Mutating a minibinder against holo-[acyl-carrier-protein] synthase

How can a small protein cover a surface where greasy side chains lie among charges and polar backbone groups? Burying the greasy parts is generally favorable, but a polar group stripped of water needs a new partner. The strands and helices of holo-[acyl-carrier-protein] synthase from Buchnera aphidicola subsp. Cinara cedri pose this problem for a 63-residue minibinder.

Target sequence: MAIIGIGIDVINIFRFKKLIINYGIKIPKKILSKKELIEYSYTHKKEKFLAIRFSIKEAIAKAIGISIFKNNFLNNCEIFYNKKKKIQLTTLGYIKKIFKKSQVKKIFLSVTDSNKHTYAIAILEK

Starting binder: MKFSKGIVEEDKPPTLDVEDKDLLEKKAKALAKNGGFSPEEVKEKVKKQMKELEKEAEEEAKQ

Backbone model:
Amino acid sequence: MAIIGIGIDVINIFRFKKLIINYGIKIPKKILSKKELIEYSYTHKKEKFLAIRFSIKEAIAKAIGISIFKNNFLNNCEIFYNKKKKIQLTTLGYIKKIFKKSQVKKIFLSVTDSNKHTYAIAILEK
Amino acid sequence: MKFSKGIVEEDKPPTLDVEDKDLLEKKAKALAKNGGFSPEEVKEKVKKQMKELEKEAEEEAKQ
């Protein structure tokens, strides 16, 4: 088994609080899948929710070698937590095709936060 | 592309200090253990990614 790539990202949580204040619902609509938008609507710590999703999606994009701003990557890179509270990825639309073409077999994800930042790492294996 | 990037452009990653690098390396080692990867290979890939992250931050600061 071989590593396709690894990506990391670090995001300032407070910047997302400012973005939500300035742009409202436009920010989560740009970053989240439709299912994630539903979760967002009943989440209390919205800036942390966005920072976590954005940082892990950026890490995944770096790991596979694509731009988060193309092919609706952010909206089609859906993040969820399974029953064991482990962070998981579902790829949708064109992003699913990219992952299949790259022969991604396993995805290892980790995200955490400090007082000010989220830290994300993604490892993609074929 | 630049229009879409503008929404999150102000939220560029900070320059990584020693504590940020140590945290990311620690997380990478833990992830490598869970996946059965070589710690050395993961460490090298993480260092490469950290340099790219810092380079991206420097390039954005010049704009």
């Amino acid at each position: 088994m071989a590593i396709i790539g690894i990506g990391i990202d670090v995001i300032n949580i407070f910047r997302f609080k400012k973005l939500i204040i300035n742009y409202g619902i436009k920010i989560p609509k740009k970053i989240l899948s439709k299912k994630e938008l539903i979760e967002y609507s009943y989440t209390h710590k919205k800036e942390k929710f966005l920072a976590i999703r954005f940082s892990i999606k950026e890490a995944i994009a770096k790991a596979i070698g694509i731009s988060i701003f193309k092919n609706n990557f952010l909206n089609n890179c859906e993040i969820f937590y399974n029953k064991k509270k482990k962070i998981q990825l579902t790829t949708l639309g064109y992003i699913k095709k990219i992952f299949k073409k790259s022969q991604v077999k396993k995805i290892f994800l980790s995200v955490t936060d400090s007082n000010k930042h989220t830290y994300a790492i993604a490892i993609l294996e074929k | 592309m630049k229009f879409s990037k503008g929404i999150v452009e102000e939220d560029k990653p900070p320059t990584l200090d020693v504590e940020d690098k140590d945290l990311l390396e620690k997380k990478a080692k833990a992830l490598a253990k869970n996946g059965g990867f070589s710690p050395e290979e993961v460490k090298e890939k993480v260092k490469k990614q950290m340099k790219e992250l810092e380079k991206e931050a420097e390039e954005e600061a010049k704009q």

All structures and all gains or losses in binding here are computed predictions, with no measurement to confirm them.

What do S4K, in the binder's opening loop, and K27Q, in helix 2, do to the starting design? Predicted affinity increases greatly. Binder Lys27 hydrogen-bonds to target Ser110; glutamine keeps that bond and adds bonds to the backbone of target Ser110 and Tyr119. Binder position 4 loses its bond to target Lys30, so the amide, able to both donate and accept hydrogen bonds, is the likelier contributor. Both mutations carry forward.

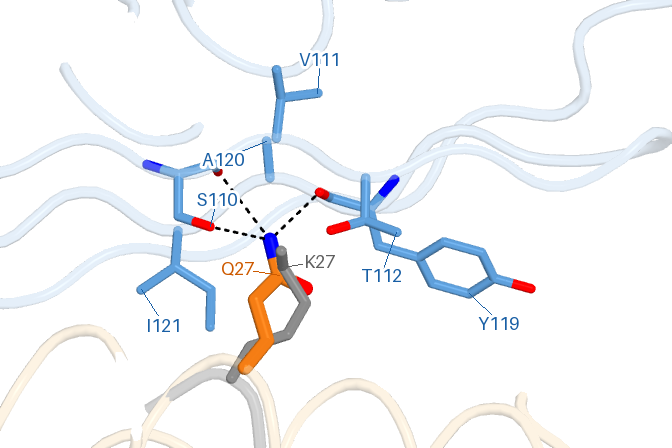
K27Q near target Ser110, Tyr119 and Ile121, with the old side chain gray, the new one orange and target residues blue. Only one of the repeated predictions is pictured each time, with dashes for its possible hydrogen bonds; the text follows the consensus of the predictions, so the two can differ.

What happens with F3Y in the opening loop and Q27I? This mutant is predicted to bind far worse than the best design so far, and the model cannot place it reliably. Isoleucine cannot supply glutamine's side-chain hydrogen bonds, though altering binder Phe3, which rests against target Lys30, may also matter.

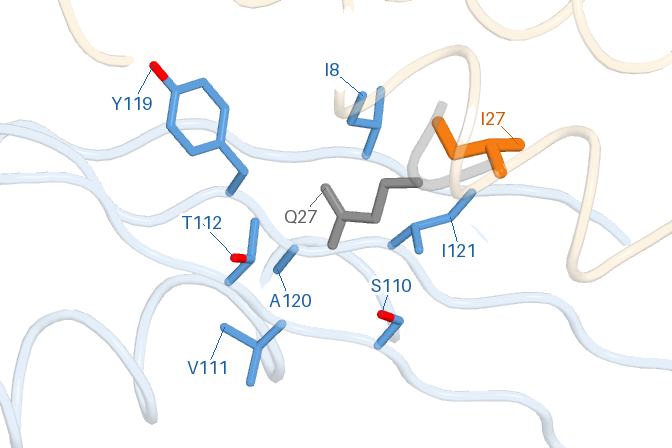
Q27I with target Ser110, Thr112, Tyr119 and Ile121.

How does P14K, in the loop after helix 1, fare? It is predicted to bind more tightly and is kept. The proline touches target Val10 and His117, whereas lysine finds no lasting partner. Binder Glu10 gains a salt bridge to target Arg15, so the benefit may be indirect, perhaps through a freer loop.

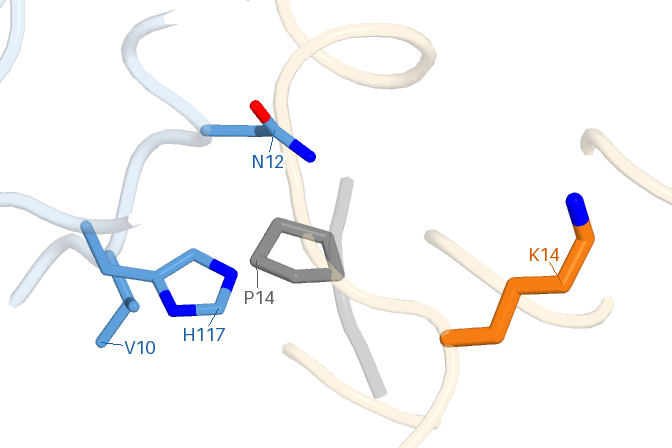
P14K beside target Val10, Asn12 and His117.

What follows from K5M in the opening loop, D11Y in helix 1 and Q27L? Predicted affinity decreases sharply. Binder Met5 settles against target Phe69, and Tyr11 reaches target Phe54 but loses the backbone bond to target Asn12. Binder Leu27 retains glutamine's packing without its hydrogen bonds, and Glu10 loses its salt bridge. Added nonpolar contact apparently cannot repay these polar losses.

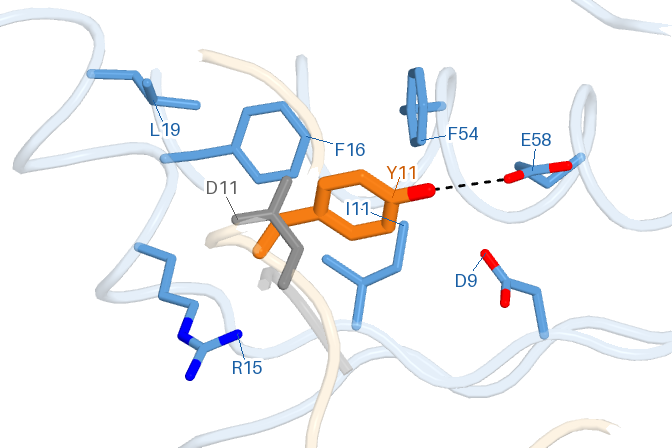
D11Y among target Ile11, Arg15, Phe16 and Phe54.

What about D11A, with L24M in helix 2 and L53F in helix 3? The mutant is predicted to bind better and becomes the best design so far. Binder Ala11 preserves the backbone bond to target Asn12. Methionine adds target Ile8 to the contacts at binder position 24, while Phe53 spreads from target Val10 onto Ile8 and Asp9. Fuller coverage of this strand plausibly helps, though no mutation can be credited alone.

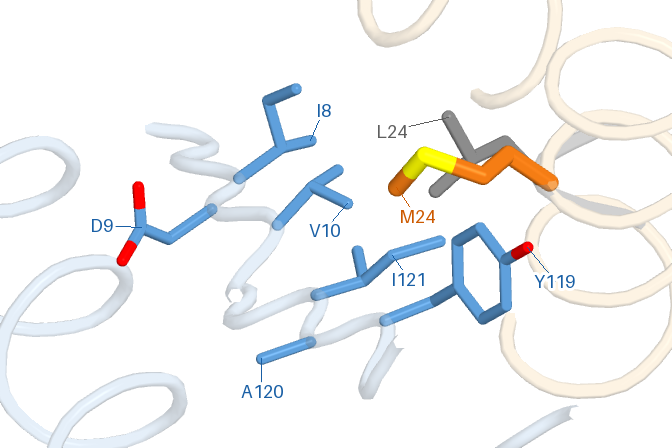
L24M with target Ile8, Val10, Tyr119 and Ile121.

How do F3L, V8F in helix 1 and Q49R in helix 3 act together? Predicted affinity increases, and all three are retained. Binder Val8 touches only target Phe54, whereas phenylalanine also reaches target Phe16, Ile27, Lys30, Ile31 and Phe69, a largely nonpolar patch that should suit a ring. Binder Leu3 shifts toward target Tyr23 and Lys26, and Arg49 hydrogen-bonds to the backbone of target Ile6, so the credit may be shared.

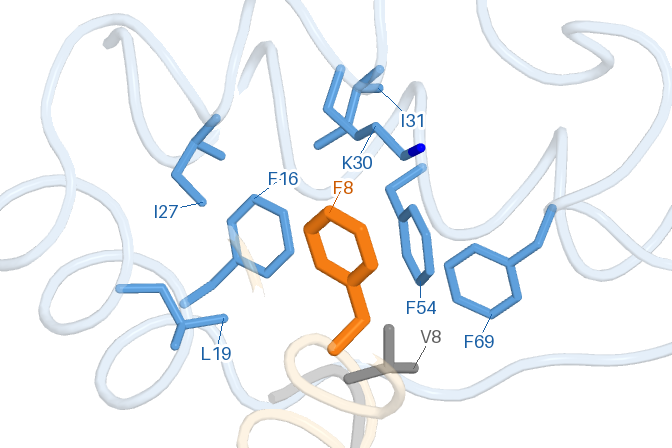
V8F among target Phe16, Ile27, Ile31, Phe54 and Phe69.

What do the loop mutations K2S, K12R and F37Y bring? Predicted affinity stays about the same, so they are not adopted. Binder position 2 has no stable partner either way. Binder Arg12 keeps lysine's salt bridges to target Asp9 and Glu58, while Tyr37 trades contact with target Ile123 for a hydrogen bond to target Glu125.

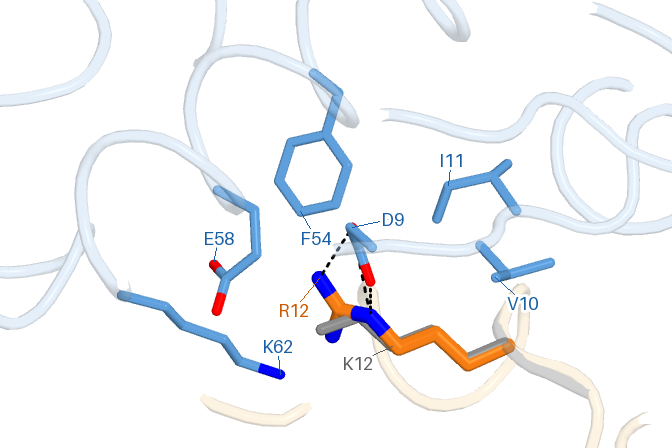
K12R near target Asp9, Phe54, Glu58 and Lys62.

And if K2S and K12R come with E25L in helix 2? By the model, the mutant is about as likely to bind as the best design so far, which stands. Binder positions 2 and 25 engage the target neither before nor after, and arginine preserves lysine's salt bridges.

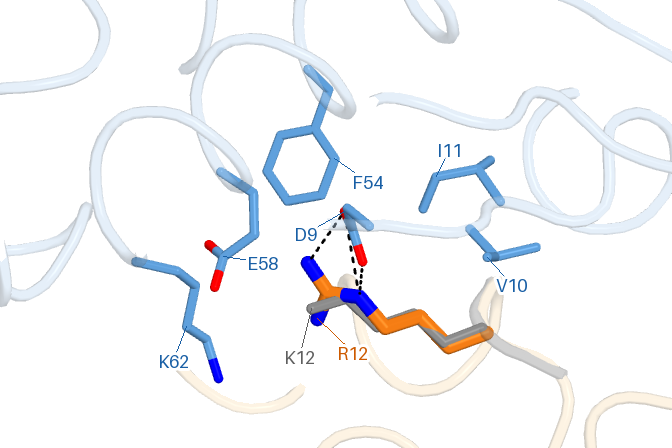
K12R with target Asp9, Ile11 and Glu58.

What does N34E in helix 2 do alone? Predicted binding is essentially unchanged, and the mutation is not kept. Asparagine has no regular partner, while glutamate forms a salt bridge to target Lys86. The attraction may only offset the cost of taking water from those charges.

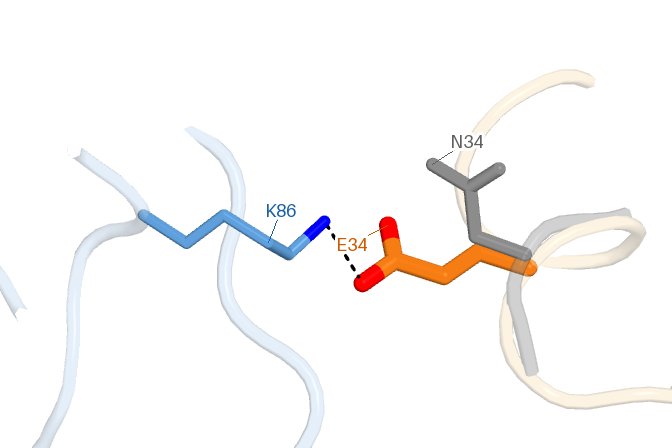
N34E beside target Lys86.

How does E10A in helix 1 combine with K12R and F37Y? The mutant is predicted to bind about equally well and is set aside. Glutamate lies against target Leu19, which alanine only grazes. Binder Arg12 keeps the salt bridges, and Tyr37 again exchanges contact with target Ile123 for a bond to target Glu125.

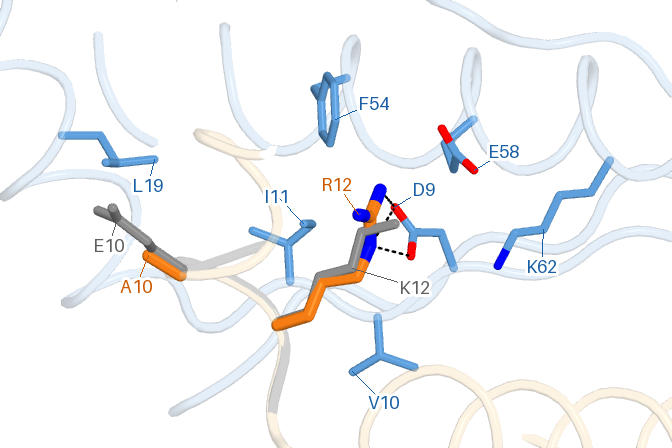
K12R and E10A with target Asp9, Leu19 and Glu58.

What comes of K12T, F37L and, in helix 3, V46M? The mutant is far less likely to bind, by the model, which finds no dependable arrangement for it. Threonine lacks the charge that pairs with target Asp9 and Glu58. Leucine removes the ring beside target Ile3 and Phe108, and methionine might crowd target Ile8 and Ile121, where valine fits. Any of these could contribute.

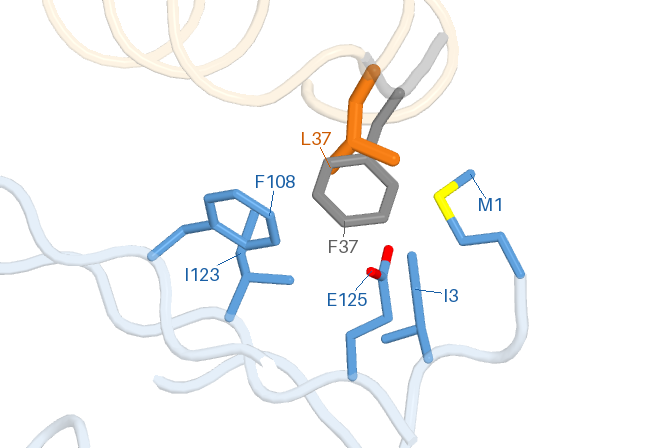
F37L near target Ile3, Phe108, Ile123 and Glu125.

What if F37L comes instead with M1F, at the binder's tip, and A11E? Predicted affinity decreases, and the binder shifts on the target. Binder Phe1 leaves target Lys26 for Tyr23, Ile27 and Lys30. Binder Glu11 gains salt bridges to target Arg15 and Lys18 but loses the backbone bond to target Asn12, while Leu37 no longer reaches target Ile3 or Glu125. The new charge pairs seem insufficient to compensate for the altered fit.

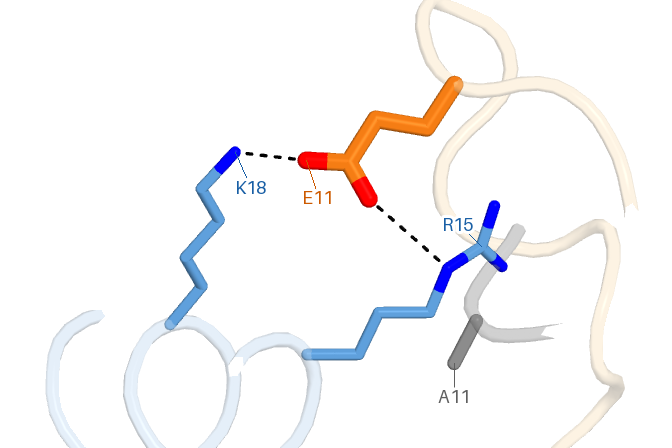
A11E near target Arg15 and Lys18, with the old binder laid onto the new pose.

Where do L3F, E10L and M24L lead? This mutant is predicted to bind more weakly. Binder Leu10 touches target Leu19 just as glutamate does. Binder Phe3 gives up target Tyr23 and Lys26 for Ile27, and Leu24 loses target Ile8. That fits a role for methionine's longer reach without isolating it.

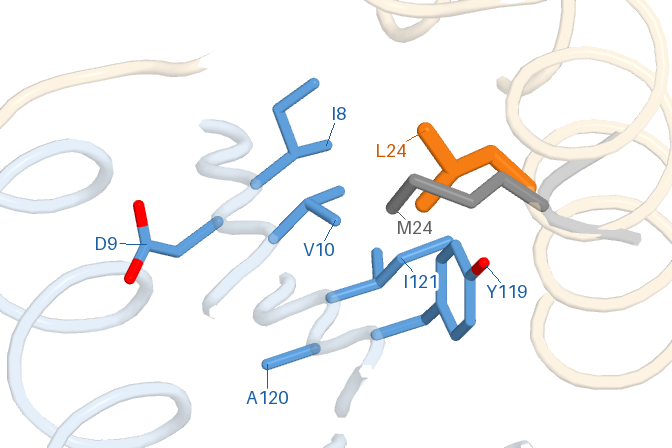
M24L with target Ile8, Val10, Tyr119 and Ile121.

What is the effect of M24P and A28K, both in helix 2, with F37Q? Predicted affinity decreases steeply, and no trustworthy complex emerges. Proline may disrupt the helix where methionine meets the target's strands. Lysine adds bulk and charge where alanine just brushes target Ile121, and glutamine replaces a ring in mostly nonpolar surroundings. Each is a plausible cause.

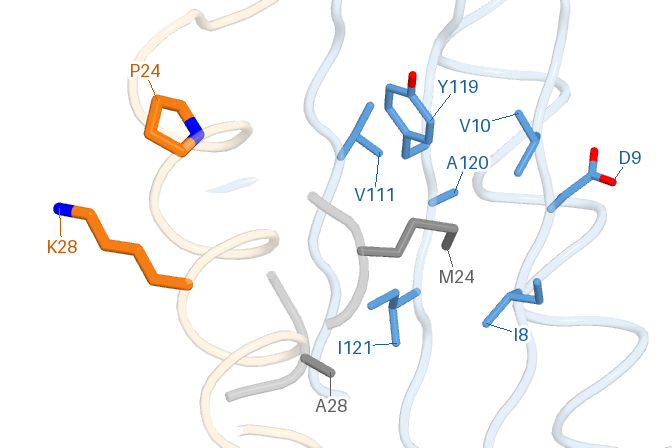
M24P and A28K near target Ile8, Tyr119 and Ile121, with the mutant laid onto the earlier design's pose.

What does K2S do by itself? Predicted affinity holds level, and lysine stays. Neither side chain makes lasting contact with the target, which probably explains the tolerance.

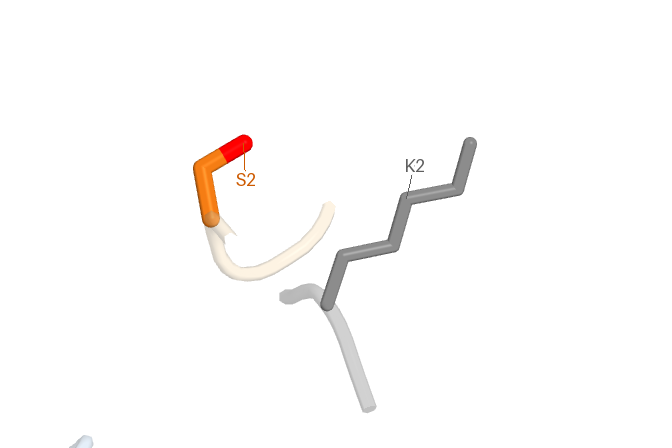
K2S, with the old binder laid onto the new pose and no target residue close enough to draw.

How does the design respond to M24F and Q27H? It is predicted to bind worse. Binder Phe24 touches the same target residues as methionine, but His27 keeps only target Thr112, losing the hydrogen bonds to target Ser110 and Tyr119. Binder Asp17 and Asp20 also lose their links to target Lys116 and His117. The missing polar contacts are a likely cause, though either ring could be responsible.

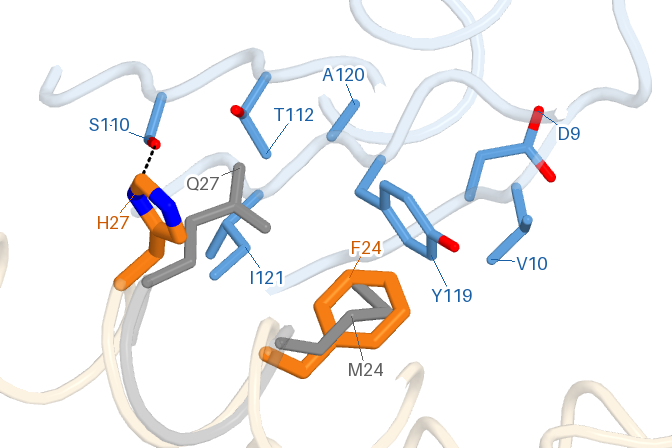
M24F and Q27H with target Val10, Ser110, Thr112 and Tyr119.

What results from L23K in helix 2 and F37Y? Predicted binding is much the same, and neither is adopted. Like leucine, binder Lys23 lies against target Tyr119, probably through its hydrocarbon stem, but swaps target Thr112 for Ser114. Binder Tyr37 keeps a ring against target Ile3 and Phe108.

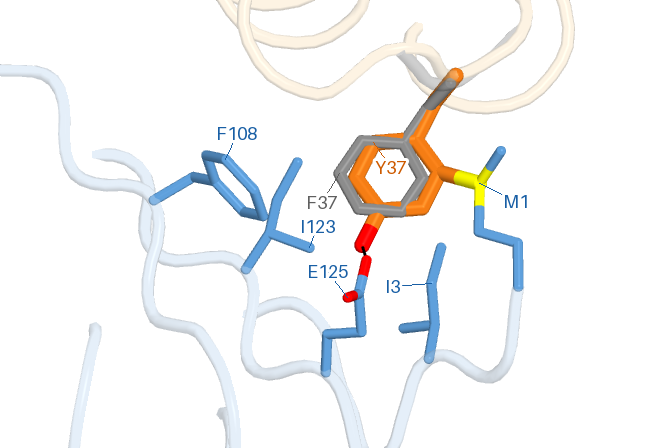
F37Y beside target Met1, Ile3, Phe108 and Glu125.

How does K12R behave alone? It is predicted to bind about as tightly, so lysine remains. Arginine adds contact with target Phe54, while binder Phe53 loses target Ile8. Either positive side chain appears adequate for pairing with target Asp9 and Glu58.

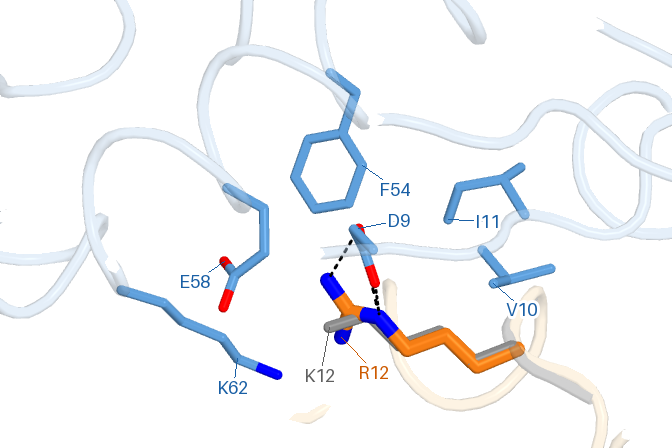
K12R among target Asp9, Phe54, Glu58 and Lys62.

And E10A on its own? Predicted affinity is about unchanged, and glutamate is kept. Alanine only skims target Arg15 and Leu19, suggesting that glutamate's fuller contact with that leucine contributes little.

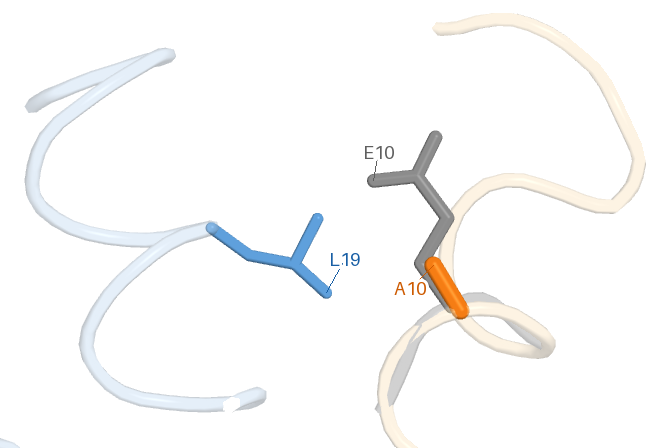
E10A beside target Leu19.

The best design overall carries F3L, S4K, V8F, D11A, P14K, L24M, K27Q, Q49R and L53F. Its interface is modelled with confidence, and it is predicted to bind far more tightly than the starting design.

Final binder: MKLKKGIFEEAKPKTLDVEDKDLMEKQAKALAKNGGFSPEEVKEKVKKRMKEFEKEAEEEAKQ

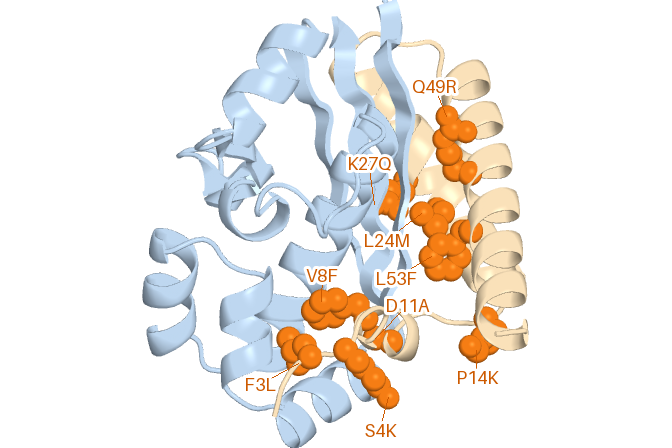
The whole final complex, with the target pale blue, the binder pale orange and side chains that differ from the start as orange spheres.

The predictions favor nonpolar coverage of this target together with well-placed hydrogen bonds. Along the strands, they favor binder Gln27 bonding to target Ser110 and Tyr119, long or bulky nonpolar side chains such as Met24 and Phe53 over target Ile8 and Val10, and an aromatic ring, phenylalanine or tyrosine, at binder position 37. Toward the target's helices, they favor a ring at binder position 8, a small residue at 11 that preserves the backbone bond to target Asn12, and a positive charge at 12 facing target Asp9 and Glu58. Most of these preferences are inferred from mutations made together.

In the binder, the predictions argue against isoleucine, leucine or histidine at 27, proline within helix 2, and removal of the ring at 37 or the charge at 12. Binder positions 2, 10, 23, 25 and 34 tolerate some change, and an extra salt bridge does not by itself assure tighter predicted binding.